User: What are the target and the starting minibinder?

Advisor: The target, an effector binding domain-containing protein from Ornithinibacillus: MFHKNNQQFNVLGKKYTGKFEEYPIIIPKAIEDFRESYRGDDSFTRVIVYEPKKSPEHTVGYFYLGALVEGEPGEVPEKMNLFQYEGEFASISVPLDLTKMGEYYDKLINWIVKEGDQVDPNYHLIEVYRPTNTGQEQLEIYMRINTVKE

The starting binder: DRFLEILKEYAKELGEEYKEATSEEEKRRILERVALTILYGYLTAYLYPGGYSEEFPERIRSELLDTFEEYGGDKEEAEEALEEIINR

The predicted pose of the binder on its target:
Amino acid sequence: MFHKNNQQFNVLGKKYTGKFEEYPIIIPKAIEDFRESYRGDDSFTRVIVYEPKKSPEHTVGYFYLGALVEGEPGEVPEKMNLFQYEGEFASISVPLDLTKMGEYYDKLINWIVKEGDQVDPNYHLIEVYRPTNTGQEQLEIYMRINTVKE
Amino acid sequence: DRFLEILKEYAKELGEEYKEATSEEEKRRILERVALTILYGYLTAYLYPGGYSEEFPERIRSELLDTFEEYGGDKEEAEEALEEIINR
Repeated sequence: MFHKNNQQFNVLGKKYTGKFEEYPIIIPKAIEDFRESYRGDDSFTRVIVYEPKKSPEHTVGYFYLGALVEGEPGEVPEKMNLFQYEGEFASISVPLDLTKMGEYYDKLINWIVKEGDQVDPNYHLIEVYRPTNTGQEQLEIYMRINTVKE
Repeated sequence: DRFLEILKEYAKELGEEYKEATSEEEKRRILERVALTILYGYLTAYLYPGGYSEEFPERIRSELLDTFEEYGGDKEEAEEALEEIINR
């Protein structure tokens, strides 16, 4: 369920911007927009990478949405970019249930603190949506950490 | 308040689109969009709070579904789409 390890994410995707309060409208549209543009496997692993909210006055943000890919693709399609993220992450892996997302974030944060680590508050939040053979998705949430126990 | 008002205005637009949809495929897409808007409404209210409360998820669900129906949507079908996504 919980893991801590070094990770590298290669995301072939697009940048989306908007008010945080409009994300419930923007995110479903971005999913559809990306799917219409993407020429790879129909069962690709979806990744959403969020800019963290930095203060109450920070009301406009960005997120990246795309497909998780292995290594560098030979060609990057027009209107897409390759976004790369690396470092030490803590993660939770669960069956996808969007009604429990807050619970998942809380559980992961609590676990990180119990392990003696610190969440990097200025780094992106990464959500990975892995399809399965039955169409059920597995959710992974990654937070970058600063390991200070040594 | 402002957050919920923004979402309800979108639910109105989706209801109007649903009323004018002519294909089963288009209708299913609109129903899924209502459901995802509700669910990402829950997440957004949690992660980017300006006034989150324990009642807020139920308010989002009920008010968006009611607004969708008021402007031409099929509330029962939208509830089914929402349950399908939740139980996926």

User: Where is the site?

Advisor: Mainly on the target's helices, around Pro24, Pro28, Met101 and Tyr105, and a loop carrying Leu98 and Thr99. All structures and binding outcomes here are computed, not measured. Each step is compared with the baseline, the best design so far.

User: Rate leucine in place of the binder's Tyr40, in helix 2: helps, hurts, or neutral?

Advisor: Predicted to hurt badly. Tyrosine lies against target Pro24, Ile27, Pro28 and Leu98. With leucine no reliable binding pose emerges, suggesting that a smaller hydrophobe cannot span this patch.

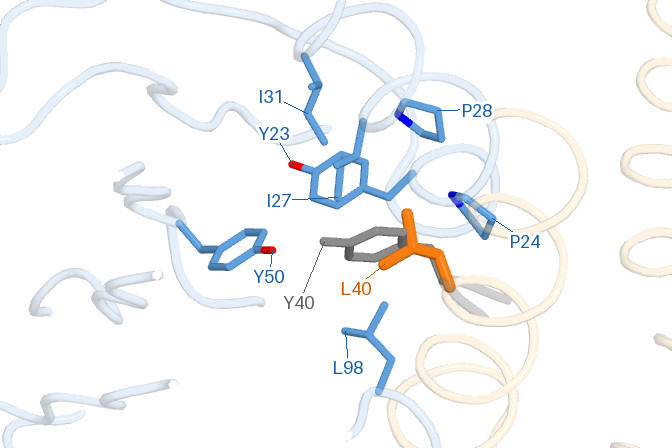
Leucine (orange) in place of Tyr40 (gray), with target residues including Pro24, Ile27 and Leu98 in blue. Only one of the repeated predictions is pictured each time, with dashes for its possible hydrogen bonds; a bond that most other predictions lack is treated as absent in the text.

User: Is aspartate in place of neighboring Gly41 expected to enhance or reduce affinity?

Advisor: Expected to reduce it sharply. Glycine grazes target Pro24, while aspartate makes no lasting contact. Despite new contacts elsewhere, a charged side chain probably fits poorly here.

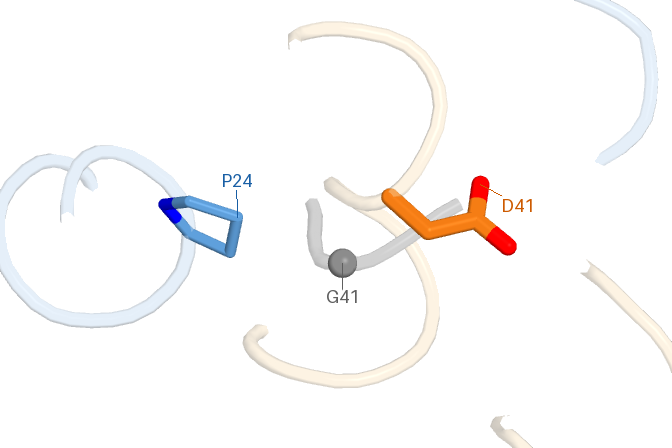
Aspartate in place of Gly41, with target Pro24.

User: Are alanines in place of Leu7, Leu39 and Gly41 worth pursuing?

Advisor: No, predicted binding is far worse. Position 7, in helix 1, loses target Pro24 and only brushes Ile25. Ala39 still reaches target Leu98 and Ala41 meets Pro24, but binder Arg2 and Arg33 lose contacts. The three edits' effects cannot be separated.

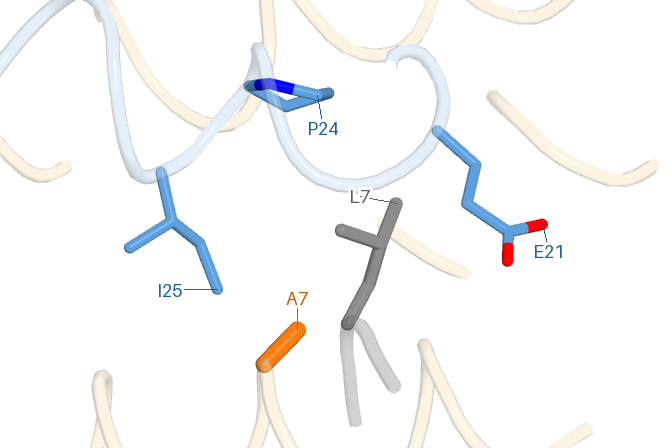
Alanine in place of Leu7, with target Glu21, Pro24 and Ile25.

User: Rate lysine in place of Arg33, in helix 2.

Advisor: Predicted to hurt. Lysine keeps the salt bridge to target Glu32 but loses arginine's packing against Pro28 and Lys29, so charge alone seems insufficient.

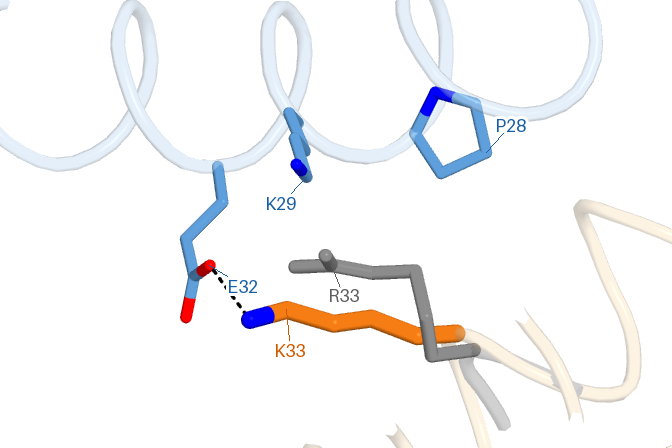
Lysine in place of Arg33, with target Pro28, Lys29 and Glu32.

User: Is methionine in place of Phe56, in helix 3, expected to enhance or reduce affinity?

Advisor: Expected to enhance it, and Met56 joins the baseline. Neither residue steadily touches the target, and binder Thr37 loses a hydrogen bond to target Pro24's backbone, so the contacts don't explain the gain.

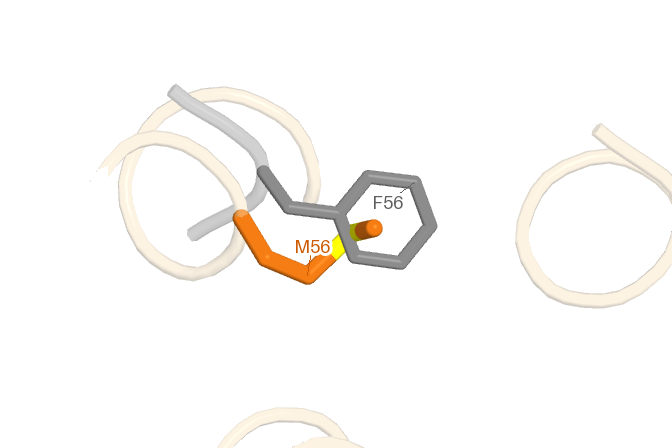
Methionine in place of Phe56, with no target residue close enough to draw.

User: Is a variant with valine in place of Leu7, lysine in place of Tyr48 and serine in place of Arg88 worth pursuing?

Advisor: No, it is predicted to bind much worse, with no dependable pose. In the baseline, Leu7 meets target Pro24 and Ile25, Tyr48 meets Phe20 and Lys53, and Arg88 makes a backbone hydrogen bond to Gln136. Any of the edits could be responsible.

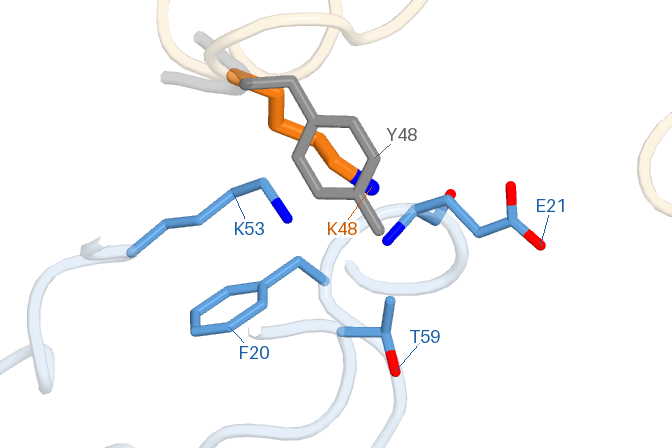
Lysine in place of Tyr48, with target Phe20, Glu21 and Lys53.

User: Rate isoleucine in place of Phe3, in helix 1.

Advisor: Predicted to hurt. Isoleucine keeps target Glu21 but loses Pro24. Flat rings stack well on proline, and hydrogen bonds gained elsewhere apparently don't compensate.

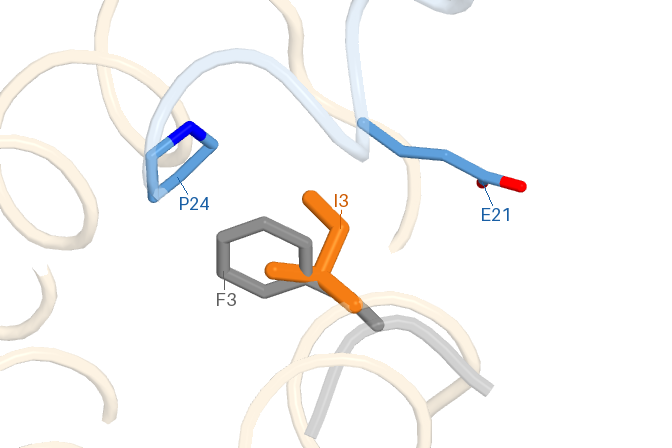
Isoleucine in place of Phe3, with target Glu21 and Pro24.

User: Should isoleucine in place of Tyr42, in helix 2, raise or lower affinity?

Advisor: It is expected to lower it. Tyrosine rests on target Thr99, which isoleucine hardly reaches, probably because it is shorter.

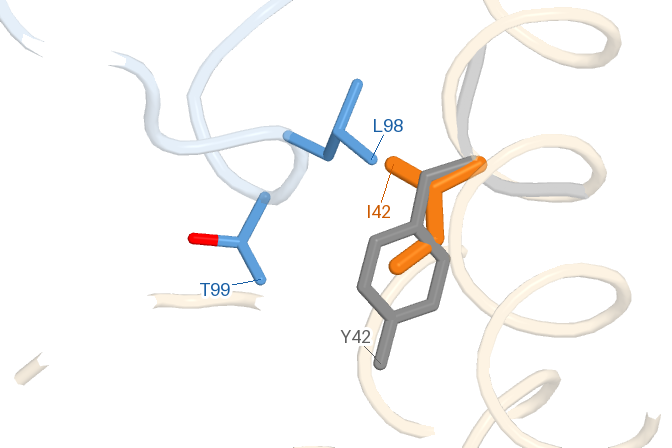
Isoleucine in place of Tyr42, with target Leu98 and Thr99.

User: Is isoleucine in place of Tyr48, in the loop after helix 2, worth pursuing?

Advisor: No, modelled binding is worse. It trades target Phe20 and Lys53 for Glu21. A ring likely suits the aromatic neighbor and lysine's long carbon chain better.

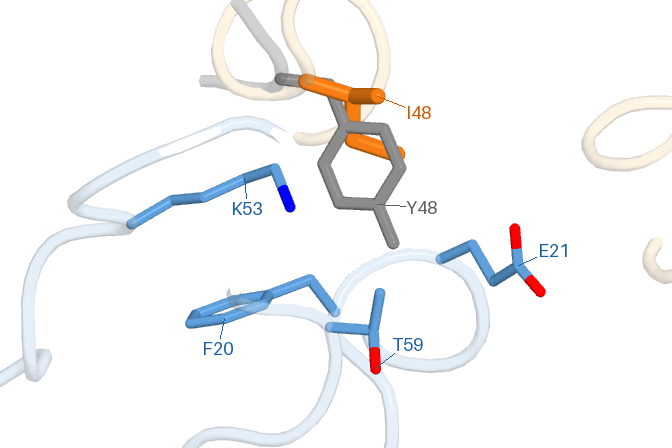
Isoleucine in place of Tyr48, with target Phe20, Glu21 and Lys53.

User: Rate tryptophan in place of Phe3, isoleucine in place of Leu43 and asparagine in place of Arg88, together.

Advisor: Predicted to hurt greatly. Trp3 hydrogen-bonds to target Glu21's backbone but loses Pro24. Ile43 keeps target Met101 but loses Tyr105, and terminal Asn88 gives up the hydrogen bond to Gln136. Lost packing may matter, though no edit is isolated.

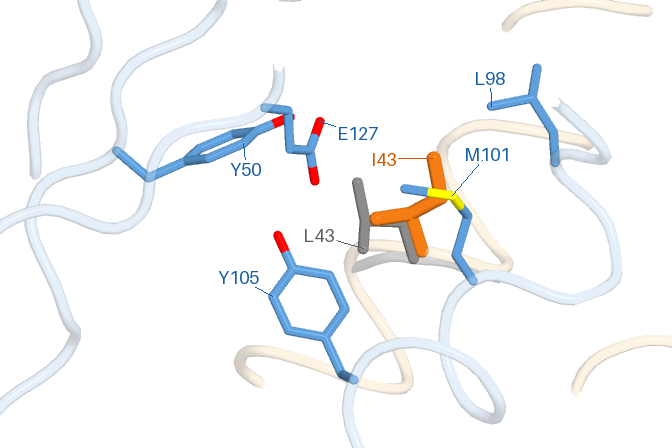
Isoleucine in place of Leu43, with target Leu98, Met101 and Tyr105.

User: What is expected of affinity with alanine in place of Ile6, valine in place of Leu7 and leucine in place of Tyr46?

Advisor: A large predicted drop. Ala6 loses target Glu21 and Val7 loses Pro24. Leu46 keeps target Gly102 and gains Met101, but loses Tyr105 and the hydrogen bond to Asp106. All three side chains shrink, and their individual costs are unknown.

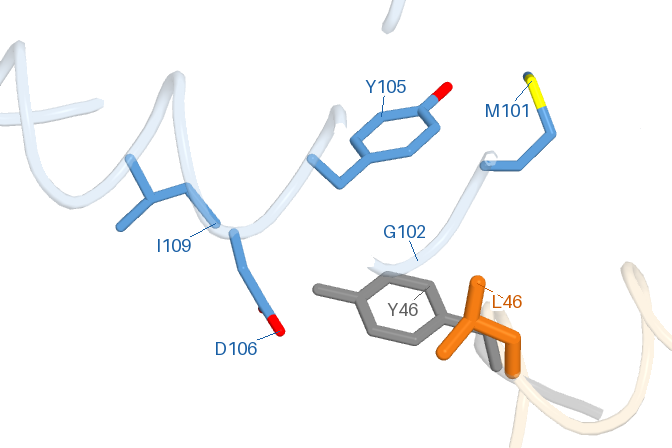
Leucine in place of Tyr46, with target Met101, Gly102, Tyr105 and Asp106.

User: Is arginine in place of Tyr46, in helix 2, worth pursuing?

Advisor: No, it is predicted to bind worse. Arginine forms a salt bridge with target Asp106 and keeps Gly102, but loses Tyr105. Tyrosine seems better because it offers aromatic packing and a hydrogen bond together.

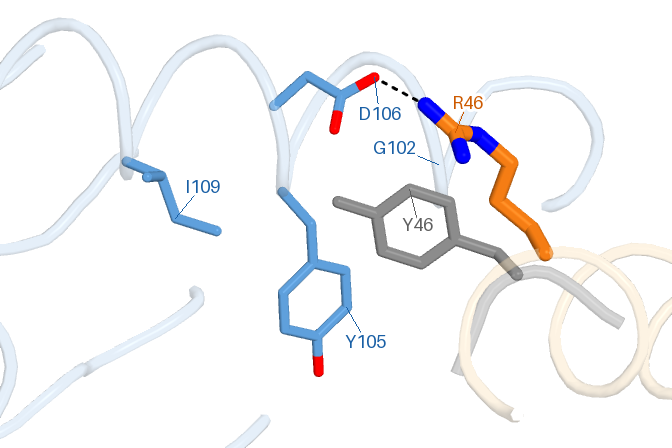
Arginine in place of Tyr46, with target Gly102, Tyr105 and Asp106.

User: Rate valine in place of Arg33.

Advisor: Predicted to hurt. Short, uncharged valine loses both the salt bridge to target Glu32 and the packing on Pro28 and Lys29. As with lysine, this suggests that arginine's reach matters.

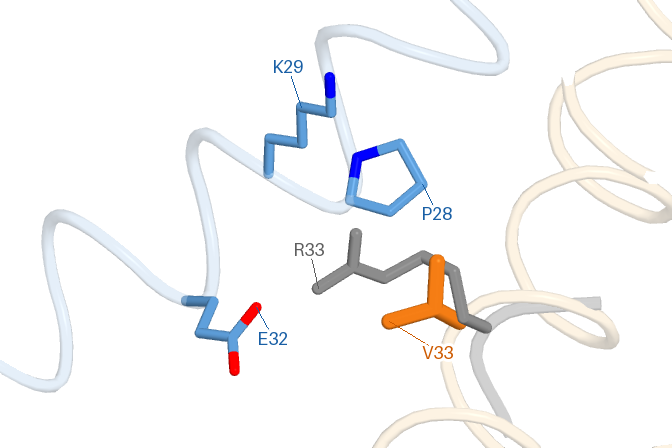
Valine in place of Arg33, with target Pro28, Lys29 and Glu32.

User: Is lysine in place of Pro57, in helix 3, expected to enhance or reduce affinity?

Advisor: Expected to enhance it, so Lys57 is carried forward. Proline has no steady target contact, whereas lysine hydrogen-bonds to target Thr99's backbone. Its long, flexible donor plausibly suits that loop.

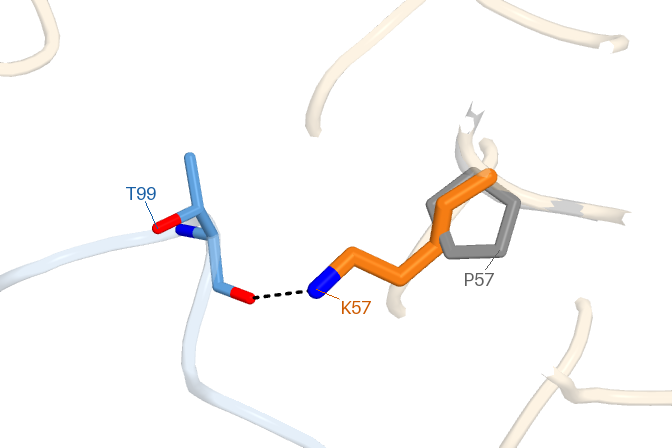
Lysine in place of Pro57, with target Thr99.

User: Is arginine in place of Tyr40 worth pursuing?

Advisor: No, computed binding is far worse. Arginine gains a salt bridge to target Glu127 and a hydrogen bond to Tyr129, but loses Pro28 and Leu98. Binder Tyr46 and Leu47 also leave target Tyr105. The polar gains apparently cannot replace the ring's coverage.

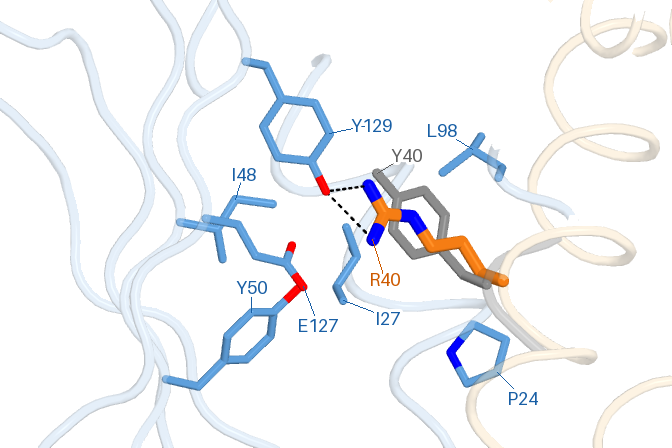
Arginine in place of Tyr40, with target Pro24, Leu98, Glu127 and Tyr129.

User: Rate glutamate in place of Arg2, lysine in place of Glu17 and aspartate in place of Gly51, together.

Advisor: Predicted to help, and all three enter the baseline. Position 2, in helix 1, switches its salt bridge from target Glu21 to Lys19, though Glu21's like charge stays nearby. Lys17 in that helix and Asp51 in a loop have no lasting target contact. No single edit can be credited.

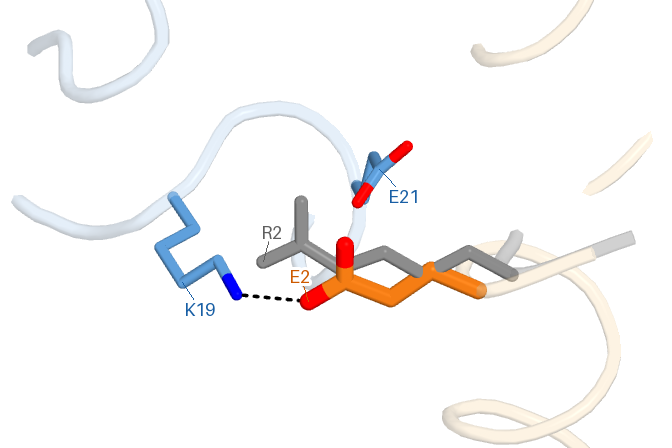
Glutamate in place of Arg2, with target Lys19 and Glu21.

User: Should tyrosine in place of Lys57 raise or lower affinity?

Advisor: It is expected to lower it greatly. Tyrosine leans on target Thr99 without the backbone hydrogen bond, and binder Glu2 loses its salt bridge. Proline lacks that hydrogen bond too, which supports its importance.

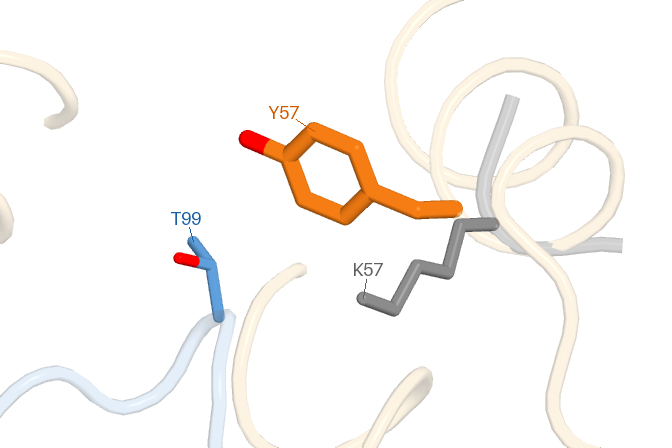
Tyrosine in place of Lys57, with target Thr99.

User: Is alanine in place of the binder's Glu20, in helix 1, worth pursuing?

Advisor: Not for binding, which is predicted to be about unchanged. Neither side chain engages the target, and the baseline keeps glutamate.

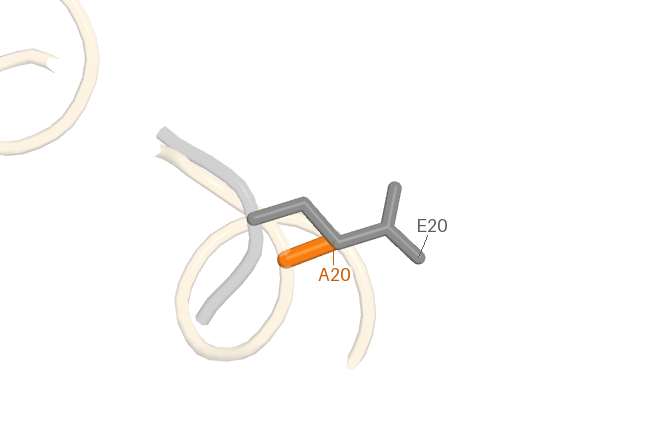
Alanine in place of Glu20, with no target residue close enough to draw.

User: Rate serine in place of Tyr40.

Advisor: Predicted to hurt severely. Serine keeps only target Pro24, losing Ile27, Pro28, Ile31 and Leu98. Binder Tyr52 gains backbone hydrogen bonds to the target, but these apparently cannot offset uncovering the hydrophobic patch.

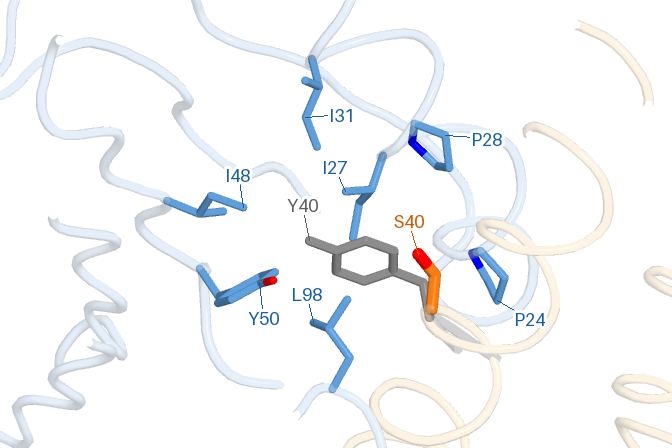
Serine in place of Tyr40, with target Pro24, Ile27, Pro28, Ile31 and Leu98.

User: Which design is best overall?

Advisor: The one carrying Glu2, Lys17, Asp51, Met56 and Lys57. It is predicted to bind far better than the start, with a confidently modelled interface: DEFLEILKEYAKELGEKYKEATSEEEKRRILERVALTILYGYLTAYLYPGDYSEEMKERIRSELLDTFEEYGGDKEEAEEALEEIINR

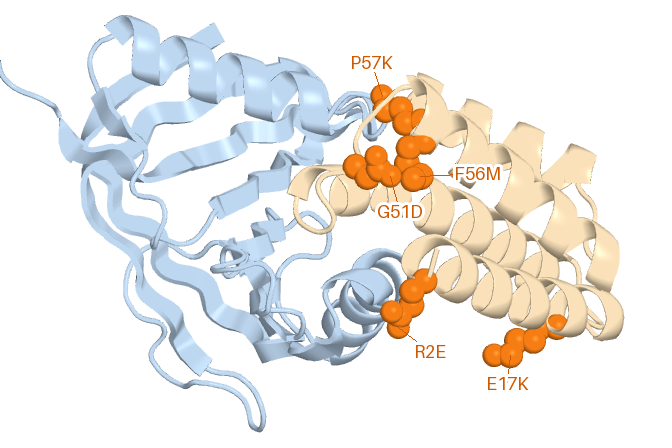
The final complex, with the target pale blue, the binder pale orange and changed side chains as orange spheres.

User: What does this target want from a binder?

Advisor: The predictions favor aromatic coverage, above all binder Tyr40 across the target's hydrophobic patch from Pro24 to Leu98. They also favor rings at Phe3 against target Pro24, Tyr42 against Thr99, Tyr46 against Tyr105 and Asp106, and Tyr48 against Phe20 and Lys53. Binder Leu7 and Leu43 add packing, though they are tested only in combinations.

Long, positively charged side chains suit two places: binder Arg33, which packs while pairing with target Glu32, and Lys57, which reaches target Thr99's backbone. Met56 is favored for unclear reasons, and Glu2, Lys17 and Asp51 only as a set.

The predictions argue against aspartate at binder Gly41, swapping interface rings for smaller side chains, and giving up broad packing for a salt bridge.